Engineer: How does a small binder cover a site that mixes exposed hydrophobic side chains with charged ones? The target is a DUF7700 domain-containing protein from Myxococcia, and the binder is an 82-residue minibinder.

Target sequence: MTQQRQPPEKPSSDVETAHLEIRKGPDAELRIGGVRLVACRREVDVFDGGVTLYVFSEAPAHEDEPVEFLRIDLFRERPHYHAPASRQEETAIEPGAESLQAWAIEALTSRTPALATEAGYAELAATFDVEALAGSGEAIHGLLEGLAEPDEVSYFEVPRAVYDSLAAG

Starting binder: SDNEGDVYTPSETVRLGVWIIRYVLKKLKYVAKADLKELERMIAEIKEMVRNGASVKALKKAFGPAFLLLVKMKEENERRTQ

Backbone model:
Amino acid sequence: MTQQRQPPEKPSSDVETAHLEIRKGPDAELRIGGVRLVACRREVDVFDGGVTLYVFSEAPAHEDEPVEFLRIDLFRERPHYHAPASRQEETAIEPGAESLQAWAIEALTSRTPALATEAGYAELAATFDVEALAGSGEAIHGLLEGLAEPDEVSYFEVPRAVYDSLAAG
Amino acid sequence: SDNEGDVYTPSETVRLGVWIIRYVLKKLKYVAKADLKELERMIAEIKEMVRNGASVKALKKAFGPAFLLLVKMKEENERRTQ
């Protein structure tokens, strides 16, 4: 018996759609301890948002290029990270009593070699200046506090019924 | 390229699309196993598109059928609960 594969369907022109407003602020950057940190504010319409941290090695690790071994999304509703950034699965952030910002600062200052190892780039640990990272809390705090409000907009088209489900909470 | 003017990368676009699907699913009282399996198959196909270099525009379009399936599933939930 042959299993019939159904082709994907896209929204038809008869289905009412809505656009999710996706906003992003300018990037700000800090280089410290062998790590290049890039951060910005992001908003997914009114439903979630916060700060995204892009964490790159300065040393080459993949095809003679630096790698984004960690991505941290400090989003209000669903905070999470990816290790490495290319990994589609999210690892939930559970900060306990700390703020999301405090969690991220502690992660970067104290656990960067461990997070690089989790990402599959254990060799990067030898490239980090662990003492510089341990002392970087004030610099990272300043980077995050200085982030500008979102000033760029893009849209994701969804059926109206889907958008209304998000809006209803 | 098809990524011009977008604030999200291809990977970020897929994460957003998957987040939308999961958020809607959490609100449903009834989820048919066949529908969930089909959603998971569609998501896997879209993730493969990222690995193959698909543009943000192509990825946004590829979520269309998954979102339509969600609409069907919402309508079924409404029928079962009046």

Analyst: Each step mutates the working design, the best binder so far, and is compared with it. All structures and binding effects here come from prediction, not laboratory measurement.

Engineer: Suppose someone swaps in Val50Gln, in helix 2. Is that a predicted upgrade?

Analyst: No, more of a wash. Valine only grazes target Gln88, and glutamine finds no lasting partner, so this position seems to contribute little. Val50 stays.

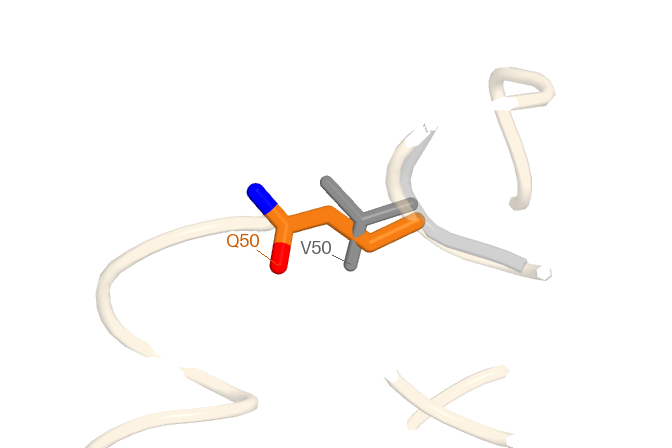
Val50Gln, with the old side chain in gray and the new in orange; target residues, blue in close-ups, are too distant to appear here. Here and below, any dashes link polar atoms that lie close in one sampled model; the text follows the consensus of the predictions, so the two can differ.

Engineer: Would Tyr23Ala, in helix 1, improve predicted binding?

Analyst: Yes, an improvement, and it joins the working design. Tyrosine rests against target Leu166 and Gly169 and hydrogen-bonds to the latter's backbone, while alanine just brushes Leu166. Those lost contacts don't explain the gain.

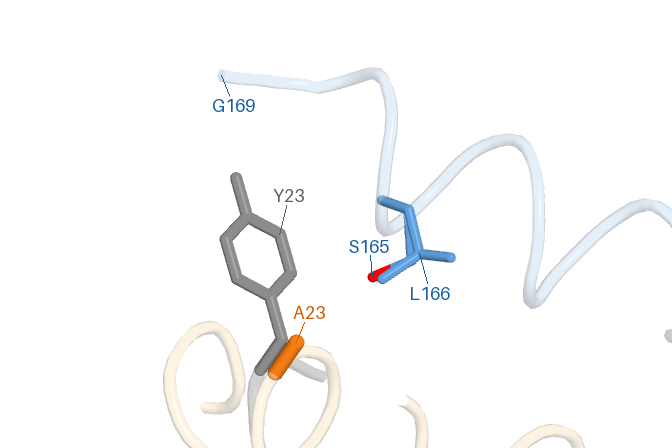
Tyr23Ala beside target Ser165, Leu166 and Gly169.

Engineer: How would you classify Leu70Glu, in helix 3?

Analyst: Strongly affinity-reducing in the prediction. Leucine has only slight contact with target Val162, and the variant cannot be placed reliably on the target. A charge may be costly in these hydrophobic surroundings, or may disturb the binder's fold.

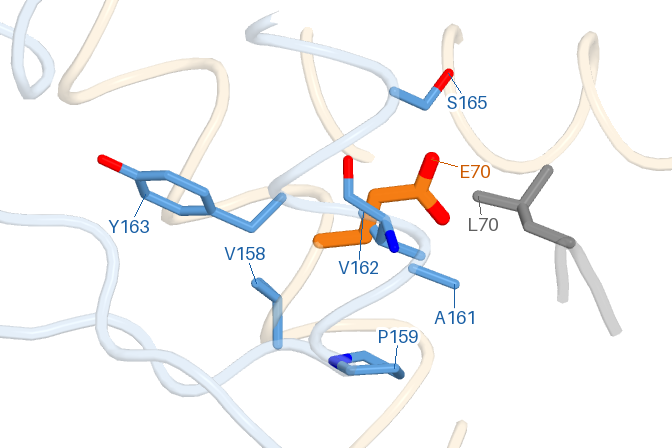
Leu70Glu overlaid on the earlier pose, near target Val158, Pro159 and Val162.

Engineer: Take Val7Gln, in the loop before helix 1. Is an upgrade expected?

Analyst: No, a downgrade. Valine lies against target Lys24, Glu152, Val153 and Ser154. Glutamine adds a hydrogen bond to the Glu152 backbone but leaves Lys24, and binder Asp6 loses its bond to target Ser154. The new bond apparently cannot repay those losses.

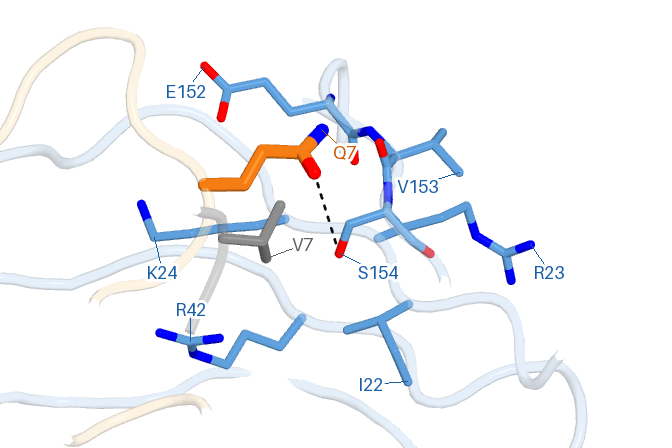
Val7Gln among target Lys24, Glu152, Val153 and Ser154.

Engineer: Would switching to Leu16Tyr, in helix 1, improve our hit?

Analyst: No, a large predicted setback. Leucine nestles against target Ile22, Val44 and Phe156. Tyrosine keeps these and hydrogen-bonds to target Arg42, while binder Asp6 lets go of target Ser154. The bigger, more polar side chain probably fits this hydrophobic patch poorly.

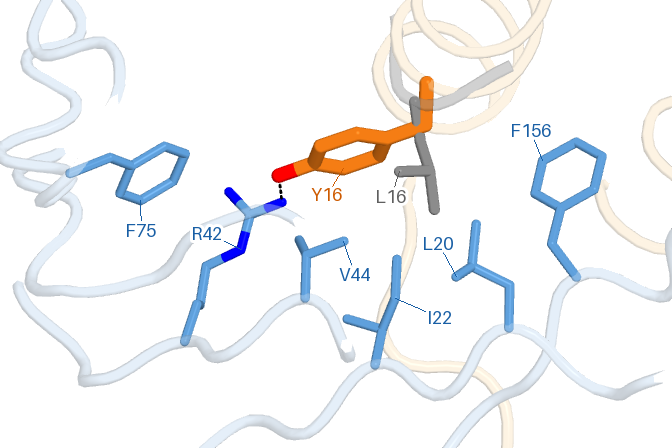
Leu16Tyr with target Ile22, Arg42, Val44 and Phe156.

Engineer: Is Ile20Leu, a turn further along, affinity-enhancing, affinity-reducing or neutral?

Analyst: Affinity-reducing, as modelled. Isoleucine reaches the target's Leu20, Phe156 and Leu166, whereas leucine misses Leu166. Since the two are isomers, where the side chain branches seems to matter.

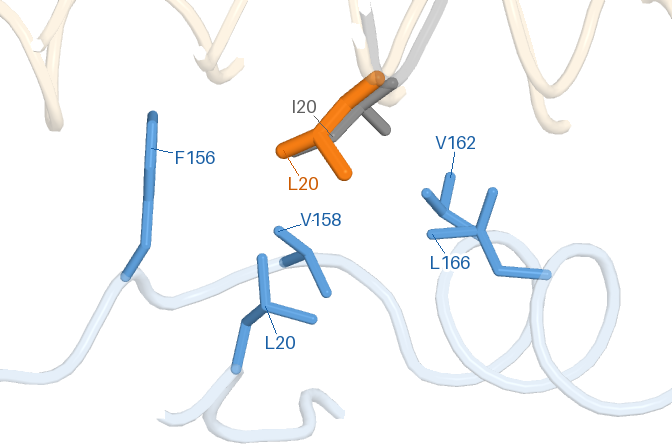
Binder Ile20Leu facing the target's Leu20, Phe156 and Leu166.

Engineer: Suppose Phe67Tyr goes into helix 3. Is that an upgrade?

Analyst: No, a computed downgrade. Both rings contact target Phe156, Val158 and Pro159, but binder Ile20 loses touch with target Leu166. The added hydroxyl gains no hydrogen bond to the target and may shift the packing.

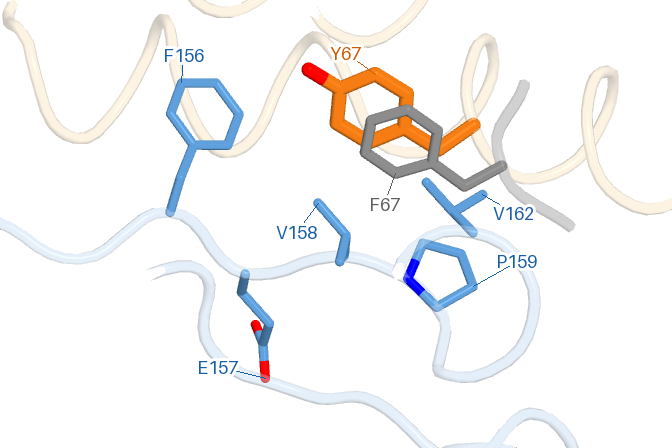
Phe67Tyr against target Phe156, Val158 and Pro159.

Engineer: Would Gly17Val, in helix 1, improve on the working design?

Analyst: No, a setback is predicted. Glycine scarcely meets target Phe156, while valine presses against it. Binder Ser11 gains a hydrogen bond to target Gln88, but binder Asp6 and Lys60 lose theirs to target Ser154. The added bulk may nudge the binder out of place.

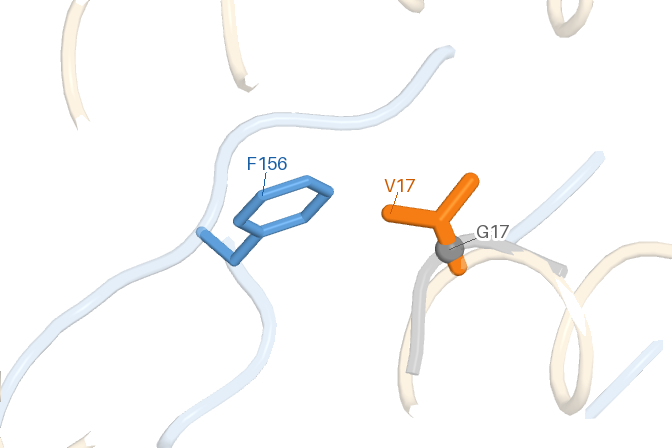
Gly17Val next to target Phe156.

Engineer: Classify the loop mutation Asp6Glu.

Analyst: Affinity-enhancing by prediction, so it is carried forward. Either acid hydrogen-bonds to target Ser154. Glutamate's extra methylene may let it reach with less strain, though the contacts alone show no difference.

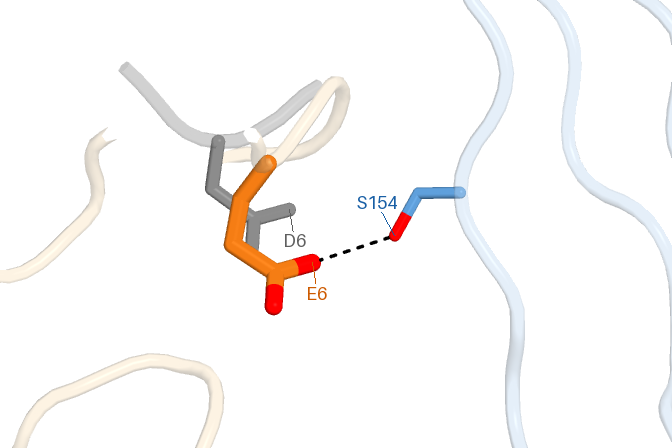
Asp6Glu beside target Ser154.

Engineer: Back in helix 1, would Ala23Lys be an upgrade?

Analyst: No, predicted binding is about level, and Ala23 stays. Lysine leans on target Leu166, which alanine hardly reaches. Since neither lysine nor tyrosine beats alanine, extra contact from here appears to buy little.

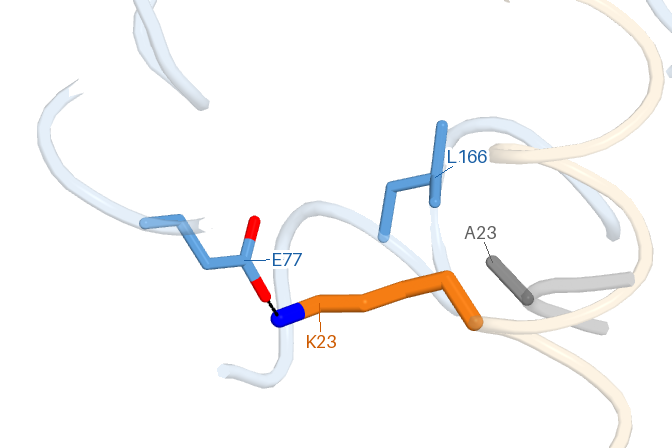
Ala23Lys near target Glu77 and Leu166.

Engineer: Would trading the working design for the Gly17Leu variant help?

Analyst: No, a modelled setback. Leucine makes fuller contact with target Phe156 than glycine does, and binder Thr13 joins in, but binder Ile20, Phe63 and Phe67 all lose that ring. As with valine, filling this space seems to disrupt other contacts.

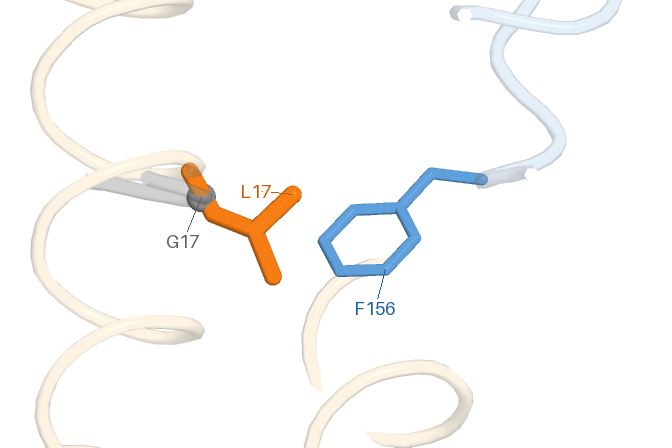
Gly17Leu next to target Phe156.

Engineer: Which class does Phe67Trp fall into?

Analyst: Neutral for predicted affinity, so Phe67 remains. Tryptophan still covers target Phe156, Val158 and Pro159, though binder Leu68 parts from target Val15. A larger ring is tolerated, which suggests that tyrosine's trouble lies in its hydroxyl rather than overall size.

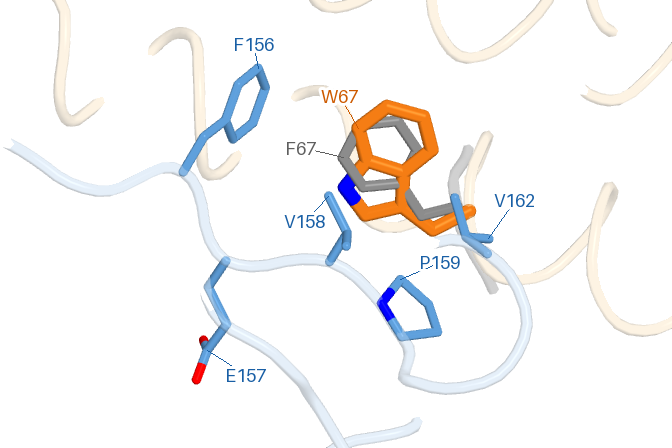
Phe67Trp against target Phe156, Val158 and Pro159.

Engineer: Suppose we put Lys60Tyr into helix 3. An upgrade?

Analyst: No, an expected downgrade. Lysine lies along target Phe156 and hydrogen-bonds to the backbone of target Tyr155. Tyrosine touches both residues but drops the bond, which is probably worth more than the added packing.

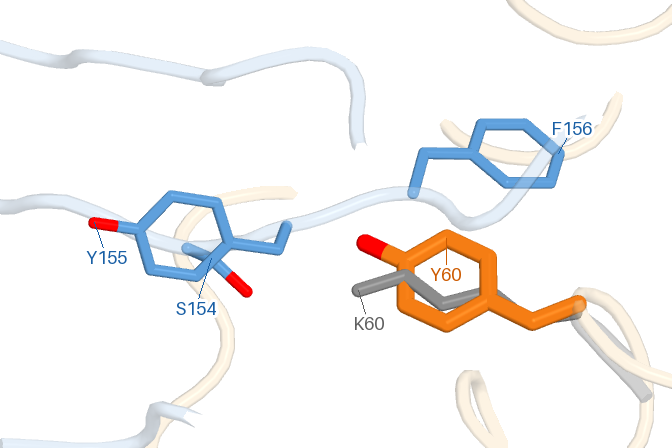
Lys60Tyr alongside target Ser154, Tyr155 and Phe156.

Engineer: Would Glu6Leu improve our hit?

Analyst: No, a computed setback. Glutamate's hydrogen bond to target Ser154 disappears, and leucine merely skims target Lys24. Binder Tyr8 also leaves target Arg42. New contacts from binder Trp19 to target Val44 and binder Val71 to target Ala161 apparently don't compensate.

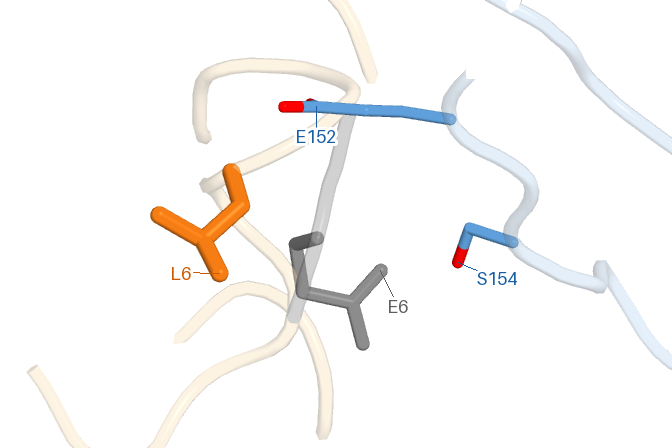
Glu6Leu near target Glu152 and Ser154.

Engineer: How do you classify Arg15Asp, in helix 1?

Analyst: Affinity-enhancing in the model, and it enters the working design. Arginine touches target His82 and bonds to the backbone of target Ala85, but sits near the like charge of target Arg71. Aspartate forms a salt bridge with Arg71 and a hydrogen bond with His82. Turning repulsion into attraction plausibly outweighs having target Asp73 nearby.

The neighbors adjust too. Binder Ser11 bonds to target Arg71, binder Tyr8 bonds to the backbone of target Glu43, and binder Glu12 gives up its Arg71 salt bridge while settling against target Arg42.

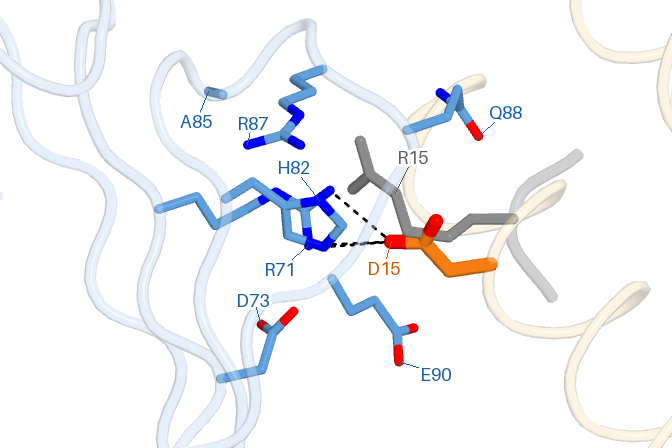
Arg15Asp among target Arg71, Asp73, His82 and Ala85.

Engineer: Suppose Asp15Tyr follows. Is that an upgrade?

Analyst: No, a predicted downgrade. Tyrosine contacts target His80, His82 and Glu90, hydrogen-bonding to His80 and Glu90. However, target Arg71 loses both the salt bridge and its bond from binder Ser11. Matching the charge seems to matter more than covering surface.

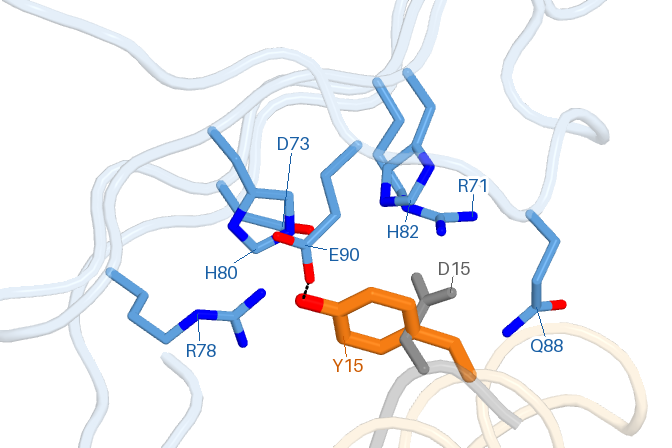
Asp15Tyr among target Arg71, His80, His82 and Glu90.

Engineer: Which design comes out best overall?

Analyst: Asp6Glu/Arg15Asp/Tyr23Ala, which ranks far above the start in predicted binding and has a confidently modelled interface.

Its sequence: SDNEGEVYTPSETVDLGVWIIRAVLKKLKYVAKADLKELERMIAEIKEMVRNGASVKALKKAFGPAFLLLVKMKEENERRTQ

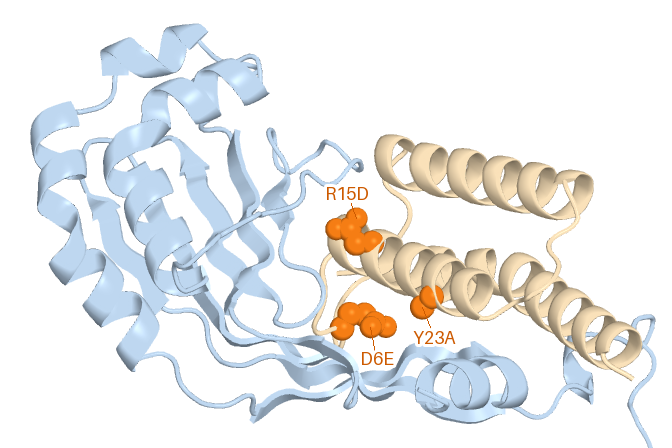
The whole final complex, with the target pale blue, the binder pale orange and the Asp6Glu/Arg15Asp/Tyr23Ala side chains as orange spheres.

Engineer: So what does this target want from a binder?

Analyst: The predictions favor a closely fitted hydrophobic center, with binder Leu16, Ile20, Phe63 and Phe67 around target Phe156 and binder Gly17 leaving it room. Tryptophan also serves at binder position 67. Binder Trp19 extends the packing to target Phe47, Arg78 and Leu166, though no step tests it or Phe63.

Around that center, they favor matched polar partners: binder Asp15 for target Arg71, binder Glu12 for target Arg42, and binder Lys60 for the target's Tyr155 backbone. The binder's loop does best with Val7 and Glu6, although Glu6's bond to target Ser154 is not evident in the final complex. Alanine is enough at binder position 23.

In the binder, the predictions argue against bulk at 17, tyrosine at 15, 16, 23, 60 or 67, leucine at 6 or 20, glutamate replacing Leu70, and an arginine facing target Arg71. An added contact is worth judging by what it displaces.